# Shaping a minibinder for a polyphosphate kinase C-terminal domain

The target was a polyphosphate kinase C-terminal domain protein from Actinomycetota, and the sequence used may represent only one domain. Its binding site was built around β-strands, flanked by loops and helices that offered both hydrophobic and charged side chains.

Target sequence: MVYGLIGLKTHCKTALVVRREGSAIRRYCHIGTGNYNPKTARLYEDVGLLTSAPEIGADLTDLFNSLTGYSRKVSYRNLLVAPQGIRAGIVERIDREIAAHRAGQEARIRLKMNALVDEQVIDALYRASRAGVPIEVVVRGICALRPGVPEYSGSITVRSILGRFLEHSRIIHFNAIDEFWIGSADMMHRNLDRRVEVLARVTDPKLTAQLDDMFTSALDSHTRCWELQPDGQWLASPADGEEVRDHQVEMMKRHRSQT

Starting 80-residue minibinder: MDEGFEDNDFRVIMLSEGDIEPKIYEFESEEDDLKKDLKKILFFLLKKFYIEETGAKIKELRMLVTDSGFFLYKTIYEVN

Structure prediction before any mutation:
Amino acid sequence: MVYGLIGLKTHCKTALVVRREGSAIRRYCHIGTGNYNPKTARLYEDVGLLTSAPEIGADLTDLFNSLTGYSRKVSYRNLLVAPQGIRAGIVERIDREIAAHRAGQEARIRLKMNALVDEQVIDALYRASRAGVPIEVVVRGICALRPGVPEYSGSITVRSILGRFLEHSRIIHFNAIDEFWIGSADMMHRNLDRRVEVLARVTDPKLTAQLDDMFTSALDSHTRCWELQPDGQWLASPADGEEVRDHQVEMMKRHRSQT
Amino acid sequence: MDEGFEDNDFRVIMLSEGDIEPKIYEFESEEDDLKKDLKKILFFLLKKFYIEETGAKIKELRMLVTDSGFFLYKTIYEVN
Repeated sequence: MVYGLIGLKTHCKTALVVRREGSAIRRYCHIGTGNYNPKTARLYEDVGLLTSAPEIGADLTDLFNSLTGYSRKVSYRNLLVAPQGIRAGIVERIDREIAAHRAGQEARIRLKMNALVDEQVIDALYRASRAGVPIEVVVRGICALRPGVPEYSGSITVRSILGRFLEHSRIIHFNAIDEFWIGSADMMHRNLDRRVEVLARVTDPKLTAQLDDMFTSALDSHTRCWELQPDGQWLASPADGEEVRDHQVEMMKRHRSQT
Repeated sequence: MDEGFEDNDFRVIMLSEGDIEPKIYEFESEEDDLKKDLKKILFFLLKKFYIEETGAKIKELRMLVTDSGFFLYKTIYEVN
């Protein structure tokens, strides 16, 4: 019998680093986003978080205690943890973004992930679209969401980025409620219900600017990609003869200039 | 508790793919250079999480460093 997280296998890559710094003990946390299969690609791109944010340190400590049966905690400050908390936490934030939109704030949802098939998350995104919230999805693989259908998805776009790297980064952004999340989970039943998965909130403005830059590059109208159509077909973009930019090359140029 | 923890040493508690519970490692730190220590830890973590499991080689590693330490890194791996 499994209680809470006991006995569940992990798909996240997390570490808590505890270090004495003079008279104090400080926690640094690692949250990795990638999960590699050598049979699917030779080159991988990934993004990870290393943070001393005290709320994430406390949350990761609580998670590790729950895995050993020391604690039965199921809610966290700046983490969302599967199997019990990621779907519900994402749906709640979609609904909060809708509420912010109705209150006159500038709402927008941006998602970058490998797969989007969970029907509850998709239904929440359809609710947001019907409410007029713009939604932009970058997905590498399977997407069960139908974008651009006036009745329920008119404000949703879905694209897949073409490039030489398999991109594993998973980023979720809610503009009006001002939240960026990164982590290990795709929006699939297996990840959301049957594995230990982690999404972490990123709050440092320099880091959120970096995550925003990744979305801006991926979503640029000149970025080479496949765009998912309402009928389920993928069309290459930009059209032949238009100026084209390579997202992965542009992100490498930006990171080099920032060092 | 952190009692008995030697000054400037650190303890790494890791949860990897397939693990049911965390694993613990202890490391000596270099006394006066937190940035170097955190780089050392990051390379250890990437080795344990990715390189040993897949045979991957790190092709690029970029880190955005903020006032409170390392926060975001990007990697490109090559796998045979």

All structures and binding outcomes described here were computed, and none was measured.

In the starting model, the binder's first strand paired with the backbone of target T14, L16 and V18, and its fourth strand with target Y44, D46, G48 and L50. Its helix lay across target A15, V17, Y28 and H30, while its third strand met the target helix bearing L207. Each mutant was made from, and compared with, the best design up to that point, called the incumbent. Mutations always refer to binder residues.

## The paired strands and nearby loops

The first mutant combined I20->N with E30->Q and was predicted to leave binding about the same. Binder I20 had rested against target G7, whereas the asparagine only grazed target L8 and L67. Binder position 30, also in a loop, made no lasting contact as either residue. The small hydrophobic contact at binder position 20 thus seemed dispensable, and the starting design remained the incumbent.

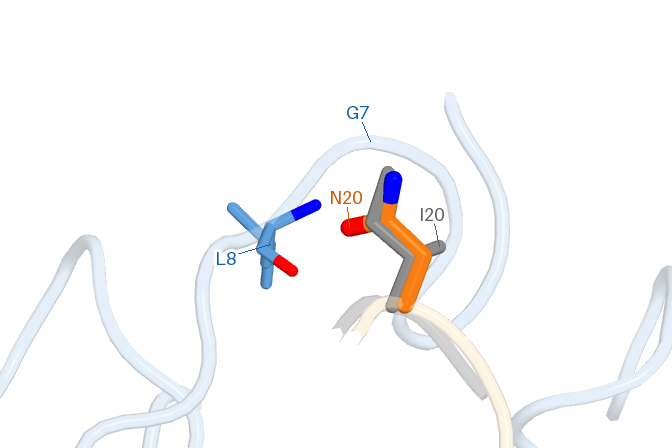
I20->N is shown near target G7 and L8, with the old side chain in gray, the new one in orange and target residues in blue. Each close-up shows one of several predicted models, with close polar atoms joined by dashes; the text goes by what most predictions agree on, which may be fewer bonds.

Together, I13->F and F70->Q were predicted to strengthen binding. On the first strand, phenylalanine kept isoleucine's backbone hydrogen bond to target L16 and its packing against L16 and F64, and also reached target V18. On the fourth, binder F70 had only brushed target L50 and T51, while glutamine lay against T51 and hydrogen-bonded to it. A salt bridge also appeared between binder E60 and target R256. Fuller hydrophobic packing or a polar partner for the threonine could have helped, but neither mutation was tested alone. Both were carried forward.

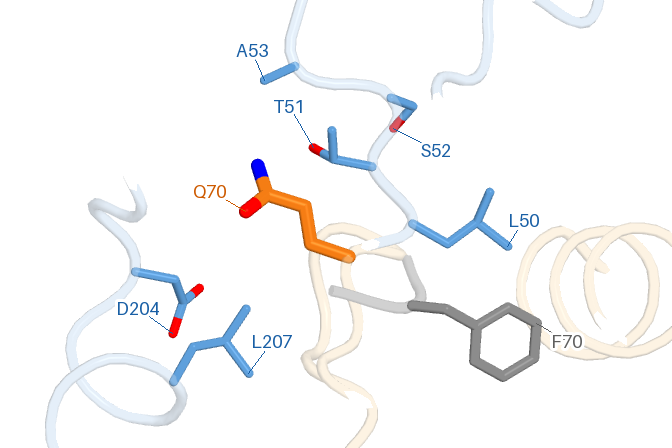
F70->Q is shown among target L50, T51, S52 and D204, with the old binder laid onto the new pose.

E30->W made no appreciable difference in silico, and the incumbent stood. The glutamate had skimmed target R19, and tryptophan found no steady partner, so its large ring had little to contribute. Nearby, binder D37 lost its salt bridge to target R19 while binder L34 came into contact with that arginine.

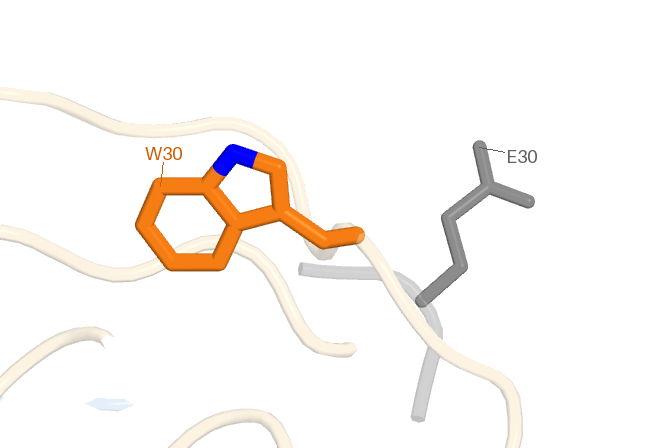
E30->W is shown with the old binder laid onto the new pose and no target residue close enough to draw.

L15->K was predicted to weaken binding and was dropped. The first-strand leucine had nestled against target T10, F64 and L67 while pairing with the backbone of T14. Lysine still touched F64 and L67 and hydrogen-bonded to the L67 backbone, but the T10 contact and T14 pairing disappeared. Binder D19 also lost its hydrogen bonds to target T10. A charge in this largely hydrophobic patch probably unsettled both the strand and the loop after it.

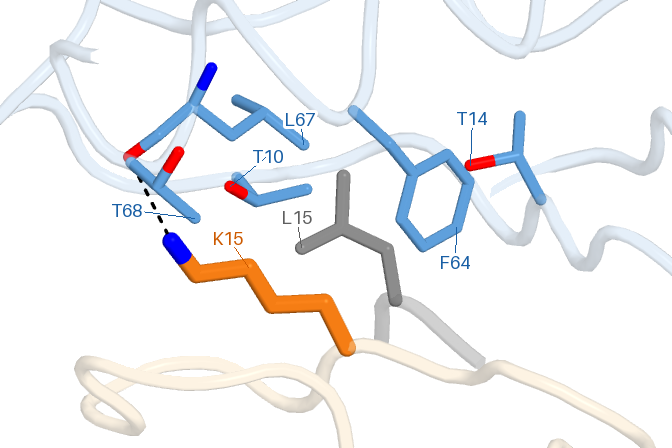
L15->K is shown beside target T10, T14, F64, L67 and T68.

## The helix face

The E53->L mutant underperformed the incumbent in silico and was set aside. From the binder's helix, glutamate had formed a salt bridge with target K13, whereas leucine made no stable contact. A new contact between binder L15 and target C12 did not compensate. The likeliest cause was the loss of a charge partner without any packing at that position to replace it.

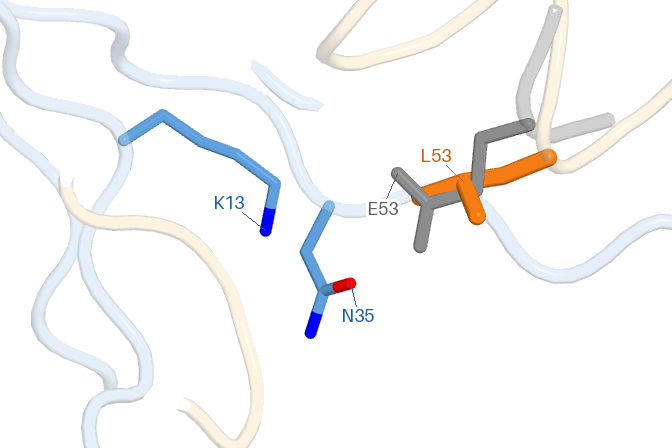
E53->L is shown near target K13 and N35.

D37->I brought a predicted gain and became part of the incumbent. The aspartate had formed a salt bridge with target R19, and isoleucine instead settled against target Y28. As at binder position 53, a hydrophobic residue replaced an acid, but here it found an aromatic surface to cover. That burial was plausibly worth more than the salt bridge, which the E30->W mutant had already lost without evident cost.

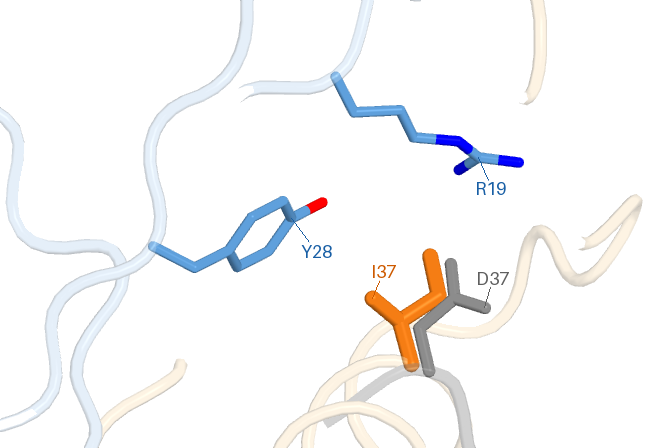
D37->I is shown with target R19 and Y28.

## The loops flanking the first strand

D7->E was predicted to be harmless but offered no advantage, so it was not kept. Aspartate had lain at the fringe of target R20 and G22, and the longer glutamate reached the G22 backbone with a hydrogen bond. Peripheral hydrogen bonds compete with water, which may explain why this one counted for little.

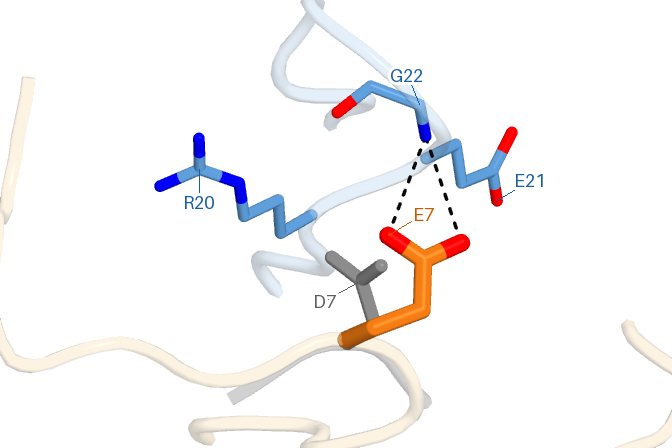
D7->E is shown beside target R20, E21 and G22.

With E17->D, predicted binding stayed level and the incumbent was retained. Glutamate had made glancing contacts with target T10, H11, C12 and N35, while the shorter aspartate sat more firmly against N35. The charge was conserved, and this loop position appeared to accept either length.

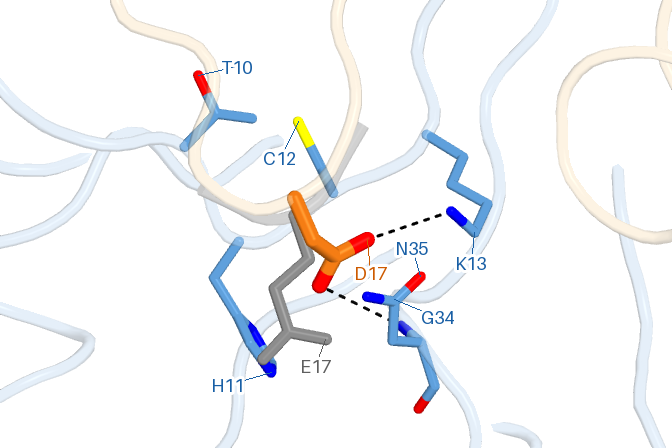
E17->D is shown among target T10, H11, C12, K13 and N35.

## Along the strands and their margins

Combining L15->H with Y73->N produced a predicted loss, and neither was carried forward. Histidine preserved leucine's contacts with target T10, F64 and L67 and the pairing with T14. On the fourth strand, asparagine kept tyrosine's hydrogen bond to target H30 and its contacts with G48, but no longer packed against H30. Binder F49 lost its contact with H30 too. Either a more polar residue at binder position 15 or reduced aromatic cover for target H30 could have been responsible, and this mutant could not separate them.

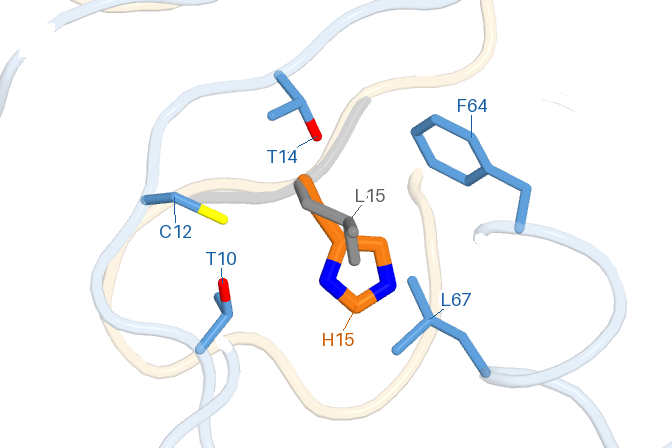
L15->H is shown with target T10, C12, T14, F64 and L67.

The mutant carrying E30->Y and E78->T matched the incumbent in silico without replacing it. Tyrosine, like the glutamate before it, only grazed target R19, and threonine maintained the contact that binder E78 had made with target L43. Binder Y77 gained a hydrogen bond to target D46, while binder V79 lost its backbone pairing with target R42. These shifts may have offset each other.

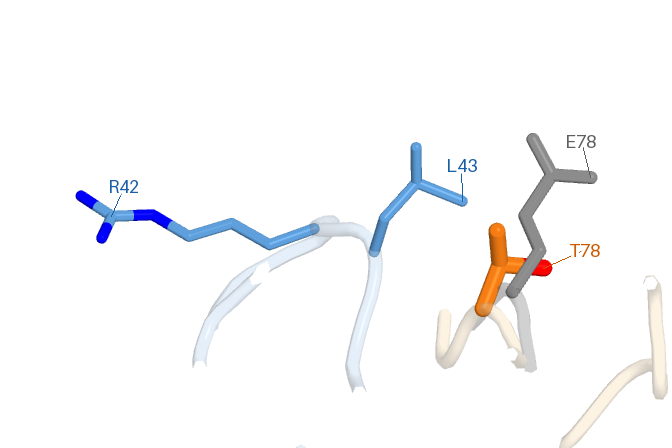
E78->T is shown next to target R42 and L43.

Little predicted change followed from G18->D with L64->I, and both were left behind. Binder position 18 bonded to target T10 through its backbone, which aspartate could do as well as glycine. On the third strand, isoleucine met target K206, L207 and Q210 just as leucine had. The preserved contacts were consistent with the neutral result.

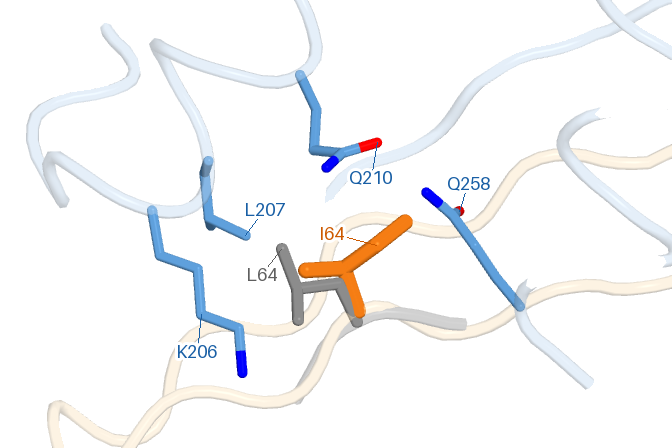
L64->I is shown against target K206, L207 and Q210.

F13->L was predicted to be neutral, so the incumbent kept its phenylalanine. Leucine retained the backbone bond to target L16 and the packing on F64, but gave up side-chain contacts with L16 and V18. Elsewhere, binder Q70 gained contacts with target T203 and D204. An aromatic ring therefore did not seem essential at binder position 13, a further reason not to assign the earlier joint gain to phenylalanine alone.

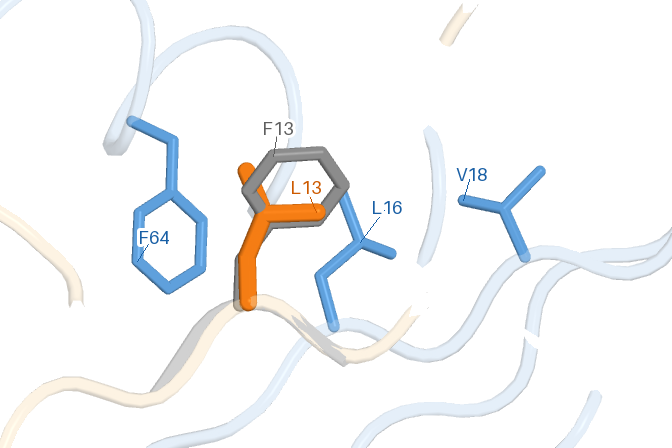
F13->L is shown with target L16, V18 and F64.

The F71->L mutant outperformed the incumbent in silico and took its place. Both residues paired with the backbone of target L50 and packed against that leucine, so the local contacts did not explain the gain. Farther away, binder Y50 gained packing and a hydrogen bond with target T33, and binder G69 bonded to target S52, while binder I20 and P22 lost contact with target K9 and L67, respectively. The smaller side chain may have let the binder seat differently.

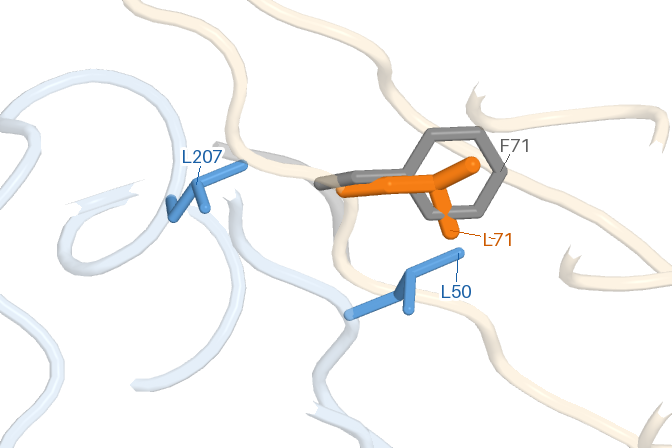
F71->L is shown near target L50 and L207.

T75->H was predicted neither to strengthen nor to weaken binding, and was not adopted. Histidine kept threonine's backbone pairing with target D46 and added side-chain contact with it. Contacts around the binder's first strand were both gained and lost. The backbone bond, common to both residues, probably mattered more here than the side chain.

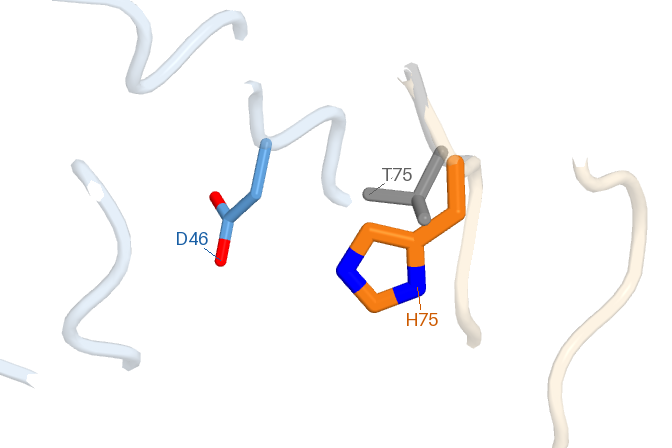
T75->H is shown beside target D46.

## The helix and the C-terminus

The pair L38->M and N80->M performed much like the incumbent in silico and was not retained. In the helix, methionine kept leucine's contacts with target Y28 and L50 and extended to T51. At the terminus, methionine lay against target R42, to which asparagine had hydrogen-bonded. Binder D32 also lost a salt bridge with target R19. Added packing may have roughly balanced the lost polar contacts.

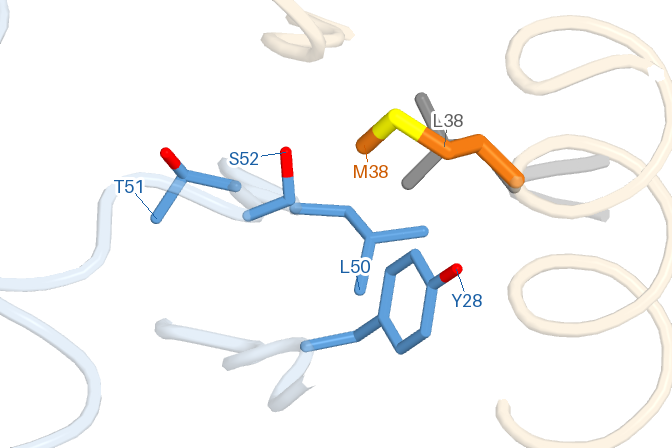
L38->M is shown among target Y28, L50, T51 and S52.

## The whole interface

The best design carried I13->F, D37->I, F70->Q and F71->L, and it outperformed the starting design in silico by a large margin. Its interface was predicted with confidence.

Final sequence: MDEGFEDNDFRVFMLSEGDIEPKIYEFESEEDDLKKILKKILFFLLKKFYIEETGAKIKELRMLVTDSGQLLYKTIYEVN

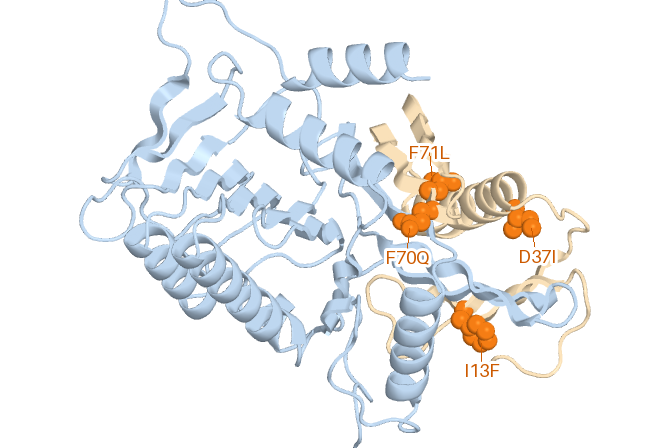
The final complex is shown with the target in pale blue, the binder in pale orange and the side chains that differ from the start as orange spheres.

The predictions favored a binder whose first and fourth strands paired with the target's backbone along T14 to V18 and Y44 to S52. On the first strand, they favored leucine at position 15 and either phenylalanine or leucine at 13, facing the hydrophobic patch around target F64. On the fourth, they preferred leucine to phenylalanine at 71, against target L50. The best design also placed Q70 beside target T51 and Y73 over target H30, although neither contribution was isolated. On the helix, the predictions favored hydrophobic isoleucine at 37 for target Y28 and acidic glutamate at 53 for target K13.

The changes to avoid, by these predictions, were lysine at binder position 15, polar replacements at 15 and 73 together, and trading the salt bridge at 53 for a hydrophobic residue with nothing to cover. Binder positions 7, 17, 18, 20, 30, 38, 64, 75, 78 and 80 tolerated the substitutions tried, but none of those mutants brought a predicted gain, even when it added a contact.